Designing a minibinder for a general stress protein from Cytophagales

How do you cover a greasy patch on a protein while satisfying the polar groups around it? That is the problem posed by this site on a general stress protein from Cytophagales, where methionine, isoleucine and alanine sit among charged side chains, histidines and exposed backbone. The structures and binding outcomes described here all come from computer prediction, not from experiment.

The target sequence: MTPWQPLTQSEQLLDIVRESQEQPVLIFKHSTTCSISAAAKGKIERQWADAGLDNVKIYYLDLLRFRPISQEIAQKFSVQHESPQLLLIQDGECRYDASHMGIRLADVKQAVSG

The starting binder, 72 residues long: SNNISFDPEISAAAYELYKEMVRELGFKTRREAREFFEEALEHLREQEGRLNERSRRDMQIVKRILQIIDEQ

Predicted complex (target, then binder):
Amino acid sequence: MTPWQPLTQSEQLLDIVRESQEQPVLIFKHSTTCSISAAAKGKIERQWADAGLDNVKIYYLDLLRFRPISQEIAQKFSVQHESPQLLLIQDGECRYDASHMGIRLADVKQAVSG
Amino acid sequence: SNNISFDPEISAAAYELYKEMVRELGFKTRREAREFFEEALEHLREQEGRLNERSRRDMQIVKRILQIIDEQ
Repeated sequence: MTPWQPLTQSEQLLDIVRESQEQPVLIFKHSTTCSISAAAKGKIERQWADAGLDNVKIYYLDLLRFRPISQEIAQKFSVQHESPQLLLIQDGECRYDASHMGIRLADVKQAVSG
Repeated sequence: SNNISFDPEISAAAYELYKEMVRELGFKTRREAREFFEEALEHLREQEGRLNERSRRDMQIVKRILQIIDEQ
């Protein structure tokens, strides 16, 4: 149901910047051994169908396997790293981010519309 | 530690977040809920000191939730 795209290579960040020129792109940073992150992931999955984000692409980053990509995201988009974290990329820039237990797709929808 | 007085805004946010997390996770026992938020607090503490006001606010909220659980 949630159309997770795996983010496993640094080169995909160039794809994300390009894609974000034509549709909003989300990046979800997930720590697979962290209960807070598991709760956030489950919330995204339960809320996705009703969130009104049909034209939004969503990437999933495994923080334990791909820590260097997480560091590149923080540098490229000028956003302090947090875990878990959901970033909204539009026109090559991070326009909104949320972290920890504050990740809510309703807030993402508002950010896309603003 | 858990006897700290909190700003009313933090207390309101804590109550709302606790209700949300109970709804989302379906904690079966007070102990299960407490363990989740203790783990959350430890995780947030590891991020503190990076000049992140969000993490500091979230820590206050979680500390208040732990008080709420202990008051039950």

The binder meets the target with three helices and a loop. Helix 1 rests on target M101 and A39 and pairs its glutamates with target K43, R46 and R104. Helix 2 covers target C34, S35 and I36, while the following loop and helix 3 reach target Q80, E82, S83, D97 and H100. Each variant is made from the best design so far, the current lead, and compared with it. Mutations carry forward only when a variant takes the lead.

What happens with R50L in the binder's loop and D58Y in helix 3? The variant underperforms the starting design in silico. Position 50 loses its backbone hydrogen bond to target Q80, and the tyrosine leans on target H100 where aspartate made a hydrogen bond. Binder S55 picks up hydrogen bonds, but binder H43 and Q47 lose contacts with target S83, so the exchange may be a net loss.

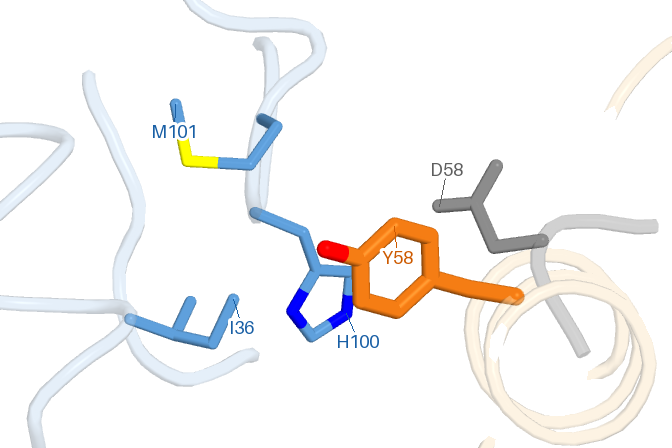
D58Y beside target I36, H100 and M101, with the old side chain in gray, the new one in orange and target residues in blue. Dashes in these pictures mark polar contacts in a single prediction; only those that persist from model to model count as bonds in the text.

How about E20W in helix 1 with H43L in helix 2? This pair is predicted to diminish binding sharply, and no reliable complex emerges. In the current lead, E20 forms salt bridges with target K43 and R104, and H43 hydrogen-bonds to the backbone of target S83. Tryptophan has no charge and leucine has no polar group, so either could be responsible.

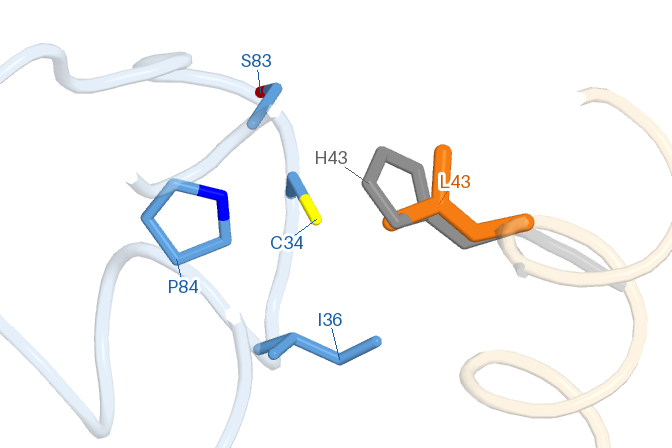
H43L, overlaid on the earlier design's pose, near target C34, I36, S83 and P84.

What do M21Y in helix 1 and S55T in helix 3 do? They are predicted to boost binding, and the variant becomes the current lead. Methionine touches only target M101, whereas the broader tyrosine also reaches target A39. Binder D58 and V62 settle against M101 too, although binder Q47 loses its hydrogen bond to target H100. Position 55 only grazes the target either way, making tyrosine the likelier contributor, though it is not tested alone.

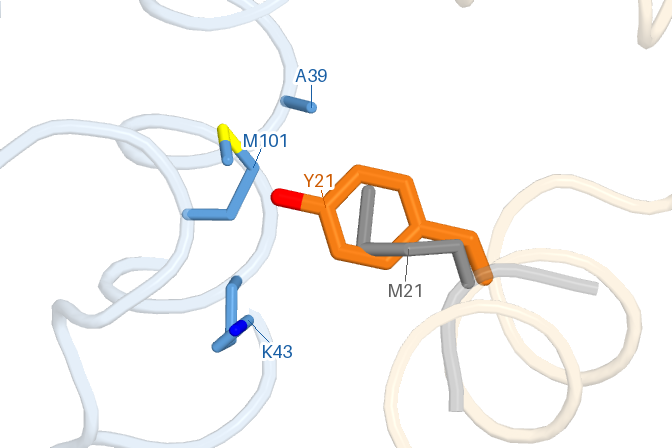
M21Y with target A39, K43 and M101.

And H43E in helix 2, together with G49D in the loop? This variant outperforms the current lead in silico and replaces it. Glutamate gives up histidine's contact with target S83 but hydrogen-bonds to the side chain of target S35 and the backbone of S35 and I36. These residues begin a helix, where free backbone NH groups typically welcome a negative charge, which may explain the gain. Binder D49 only brushes target Q80.

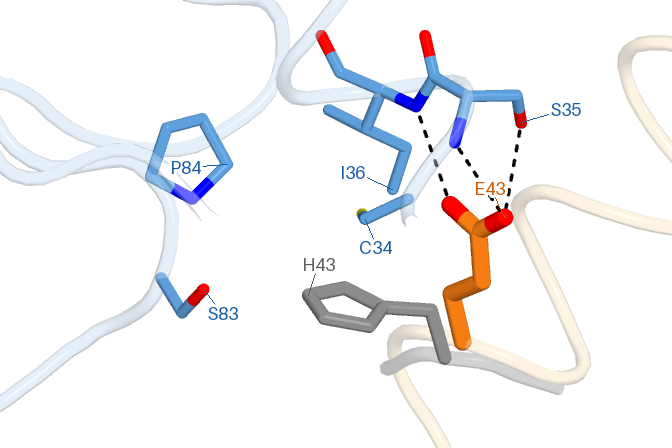
H43E among target C34, S35, I36, S83 and P84.

What if helix 2 takes E43D and L44K? Predicted binding falls steeply, and the binder cannot be placed with any certainty. Aspartate keeps the charge of E43 but is one carbon shorter, perhaps too short to reach the backbone of target S35 and I36. Lysine, meanwhile, puts a charge where leucine nestles against target I36, H100 and M101.

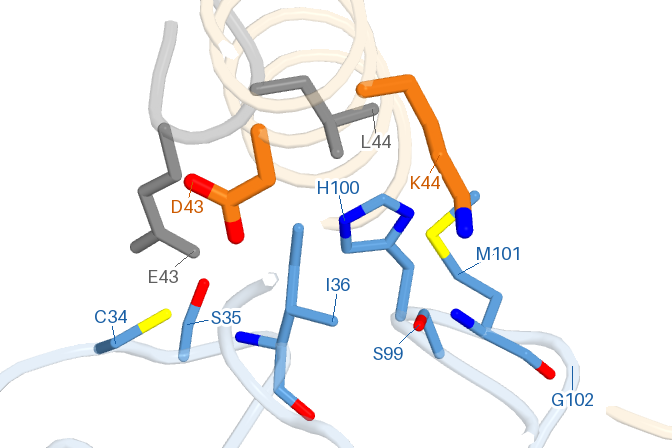
E43D and L44K, overlaid on the earlier design's pose, near target C34 to I36 and S99 to G102.

How does Y21I in helix 1 fare alongside N52T in the loop? The pair underperforms in silico. Tyrosine lies against target A39, K43 and M101 in the current lead, while isoleucine makes no lasting contact, and binder L25 slips off A39 as well. Threonine preserves asparagine's contacts with target Q80 and E82, so suspicion falls mainly on the missing ring.

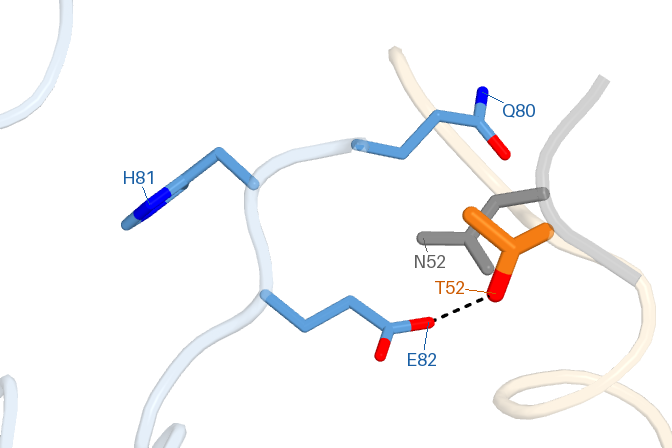
N52T next to target Q80, H81 and E82.

What comes of L17E in helix 1 and N52L in the loop? The result is a large predicted loss of binding, with no dependable arrangement of the two proteins. L17E puts a charge on a side chain that rests on target M101, and N52L removes the group that hydrogen-bonds to target E82. Either mismatch could matter.

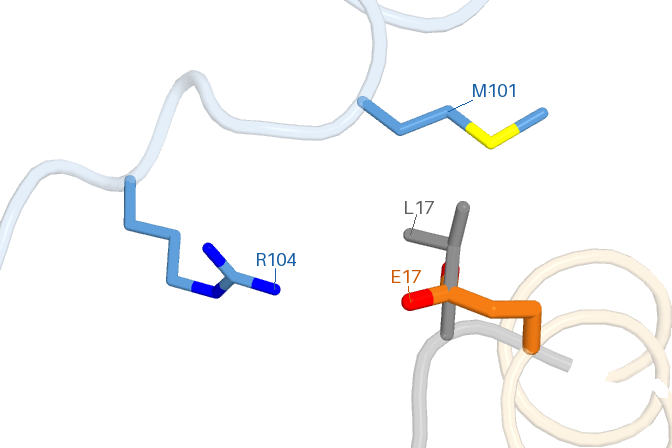
L17E with target M101 and R104.

Where do L25Y in helix 1 and Q47N in the loop leave the design? It underperforms badly in silico. Tyrosine keeps leucine's contact with target A39 and adds hydrogen bonds to that residue's backbone and to target R46. The shorter asparagine, however, lets go of target S83 and H100, and binder R54 loses its hold on target E82 and the D97 backbone. Those losses appear to outweigh the gains, though either mutation might cause the shift.

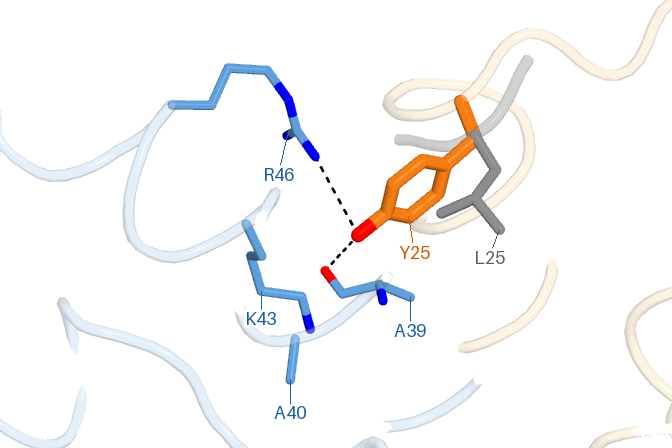
L25Y facing target A39, A40, K43 and R46.

What about E43D in helix 2, this time with R54A in helix 3? The combination is predicted to diminish binding greatly, and it yields no trustworthy complex. Alanine cannot replace arginine's salt bridges to target E82 and D97 or its hydrogen bond to target S99. The shortened acid at 43 may again fall short of target S35 and I36, but its share of the damage is unknown.

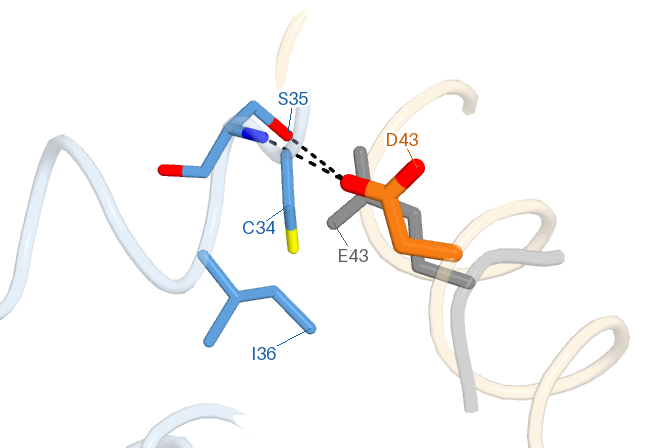
E43D beside target C34, S35 and I36.

How does helix 3 respond to R54N and T55Y? The variant falls far behind in silico, leaving the binder's position unresolved. Asparagine is polar, but lacks the length and charge with which arginine engages target E82 and D97. Tyrosine also adds bulk where threonine just skims target E82 and H100, and might crowd them.

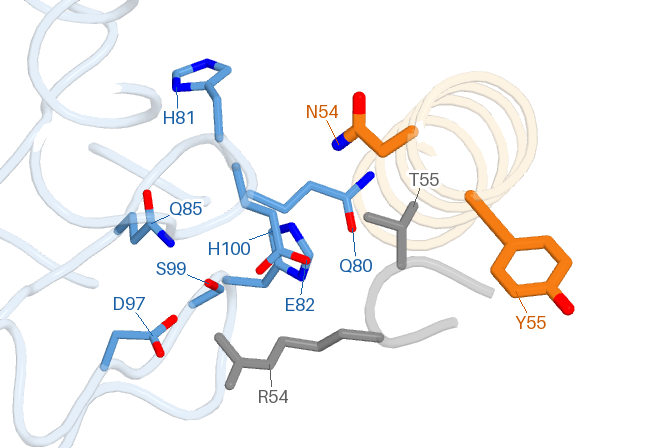
R54N and T55Y, overlaid on the earlier design's pose, with target residues including E82, D97, S99 and H100.

What follows from one mutation in each helix, L17I, E39T and D58M? Together they are predicted to boost binding, and all three enter the current lead. Isoleucine keeps leucine's contact with target M101, and position 39 stays at the fringe of target S35. Methionine lies on target H100 and M101 as aspartate does, without the hydrogen bond, and an uncharged side chain may be easier to bury there. Binder F37 and T55 gain contacts while R54 loses some, so no single cause stands out.

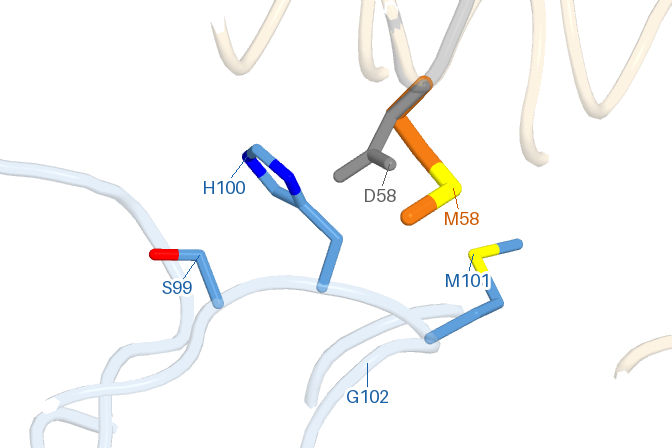
D58M against target S99, H100, M101 and G102.

What is the effect of E20Y and E24Y in helix 1, plus L44S in helix 2? Computed binding is much weaker. The tyrosines touch target K43 and R46, but the glutamates' salt bridges to target K43, R46 and R104 are gone. Serine abandons leucine's contacts with target I36 and H100, and binder E43 loses its bond to the I36 backbone. Both lost charge pairing and lost packing probably contribute.

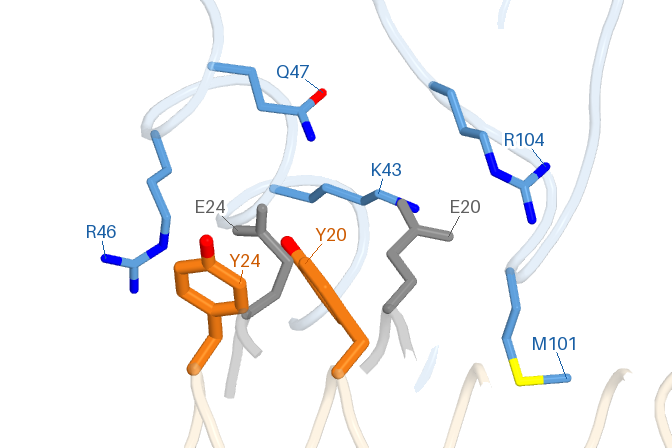
E20Y and E24Y with target K43, R46, Q47, M101 and R104.

How do F36W in helix 2 and Q47G in the loop compare with the current lead? They outperform it in silico and are carried forward. Phenylalanine touches target S35 and A39, whereas tryptophan spans the nonpolar trio of target I36, A39 and M101. Glycine gives up a hydrogen bond to the backbone of target S83, but neighboring binder E48 now engages target R67 and H81, and binder Y21 bonds to target K43. Better coverage, a more flexible loop or both could be at work.

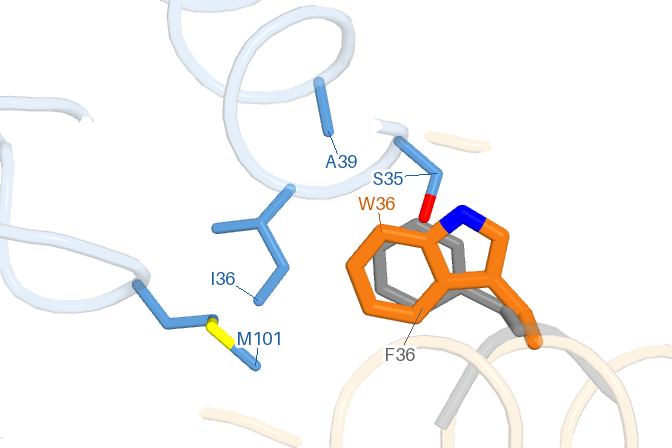
F36W beside target S35, I36, A39 and M101.

What happens when E20D in helix 1 joins R54F in helix 3? The pair is predicted to diminish binding. The shorter acid holds on to target K43 but no longer reaches target R104, and binder Y21 loses its hydrogen bond to K43. Phenylalanine still rests on target E82, yet offers none of arginine's polar bonds to target E82, D97 and S99. Packing alone seems a poor substitute here.

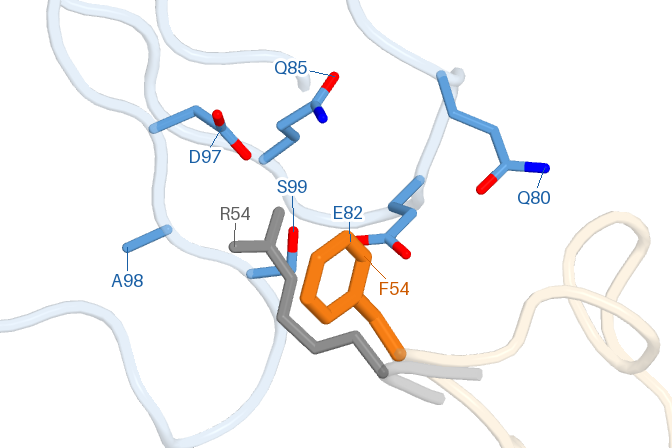
R54F near target Q80, E82, Q85, D97, A98 and S99.

And if I17E in helix 1, D49Y in the loop and M58S in helix 3 come together? The variant underperforms by a wide margin in silico. In the current lead, D49 has come to hydrogen-bond with target H100 and the backbone of target S83, and tyrosine trades this for contact with target H81. Serine bonds to H100 but leaves target M101. Glutamate at 17 still touches M101 and gains a salt bridge to target R104, apparently too little to compensate.

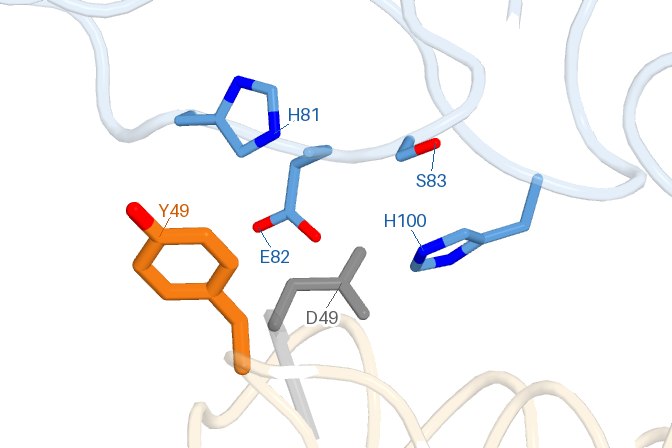
D49Y among target H81, E82, S83 and H100.

What do Y21S in helix 1 and E43I in helix 2 bring? Predicted binding declines. Serine loses the tyrosine's contacts with target K43 and M101. Isoleucine still sits against target C34 and I36, but cannot make glutamate's hydrogen bonds to the start of that target helix. Either loss could account for the result.

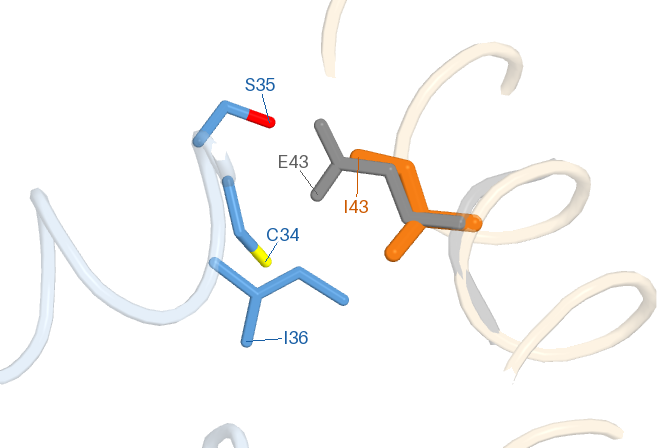
E43I with target C34, S35 and I36.

How about E48I in the loop with R54Y in helix 3? This variant strongly underperforms in silico, and no convincing bound structure is found. The mutations remove the charges that pair binder E48 with target R67 and binder R54 with target E82 and D97. Every variant that replaces R54 has fallen behind, which points toward the arginine, although it never changes alone.

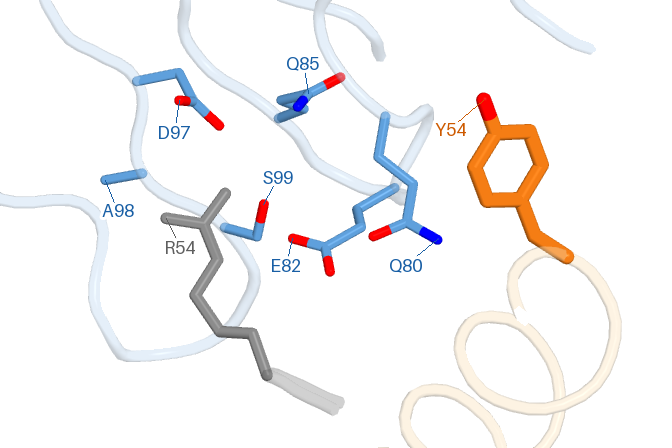
R54Y, overlaid on the earlier design's pose, with target residues including E82, D97 and S99.

What changes with E16A in helix 1, R30K in helix 2 and E48D in the loop? Predicted binding stays about level, so the current lead stands. Alanine drops a salt bridge to target R104, and aspartate drops one to target R67 while keeping the hydrogen bond to target H81. Position 30 makes no stable contact in either form. These salt bridges seem dispensable, perhaps because water competes for them.

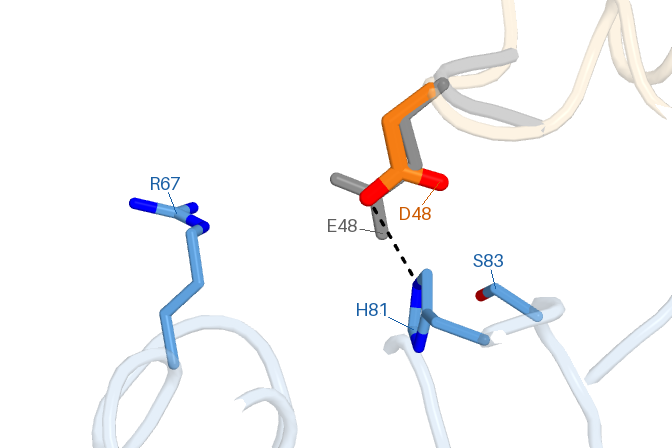
E48D beside target R67, H81 and S83.

What do E16A and E48D do without R30K? The variant again roughly matches the current lead in silico and is not adopted. Position 16 loses target R104 as before, but this time aspartate keeps both the salt bridge to target R67 and the hydrogen bond to target H81. A similar outcome with or without the R67 bridge suggests that it adds little, and R30K appears neutral.

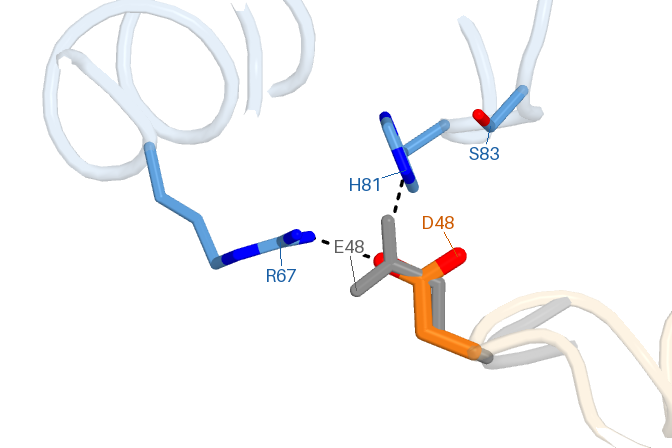
E48D in this variant, with target R67, H81 and S83.

The best design overall is therefore the one completed by F36W and Q47G, which also carries L17I, M21Y, E39T, H43E, G49D, S55T and D58M. It far outperforms the starting design in silico, and its interface is predicted with confidence.

Its sequence: SNNISFDPEISAAAYEIYKEYVRELGFKTRREAREWFETALEELREGEDRLNERTRRMMQIVKRILQIIDEQ

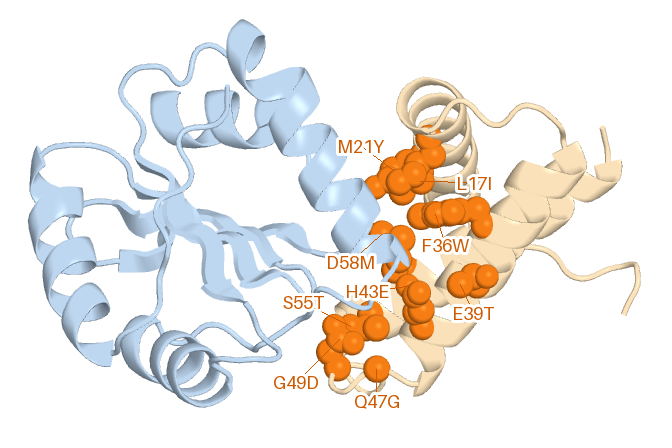
The whole final complex, with the target in pale blue, the binder in pale orange and side chains that differ from the start as orange spheres.

So what does this target want from a binder? Because the mutations come in groups, the preferences of single positions are inferences. The predictions favor generous nonpolar cover for target I36, A39 and M101 and the adjacent H100: large aromatic rings at binder positions 21 and 36, supported by isoleucine at 17, leucine at 44 and methionine at 58.

Around that patch, they favor polar side chains with suitable charge and reach. Binder E43 caps the target helix at S35 and I36, binder R54 bridges target E82 and D97, and binder E20 and E24 meet target K43, R46 and R104. In the binder's loop, D49 and N52 supply hydrogen bonds along target Q80 to S83, with glycine accepted at 47. Binder positions 16 and 30 look forgiving, and 48 takes either acid.

The predictions argue against shrinking binder position 21, putting a charge at 17 or 44, shortening the glutamates at 20 and 43, or replacing R54. They also discourage adding rings indiscriminately: aromatics feature in improved variants where they cover the target's nonpolar patch, and in poorer ones where they displace the binder's salt bridges and hydrogen bonds.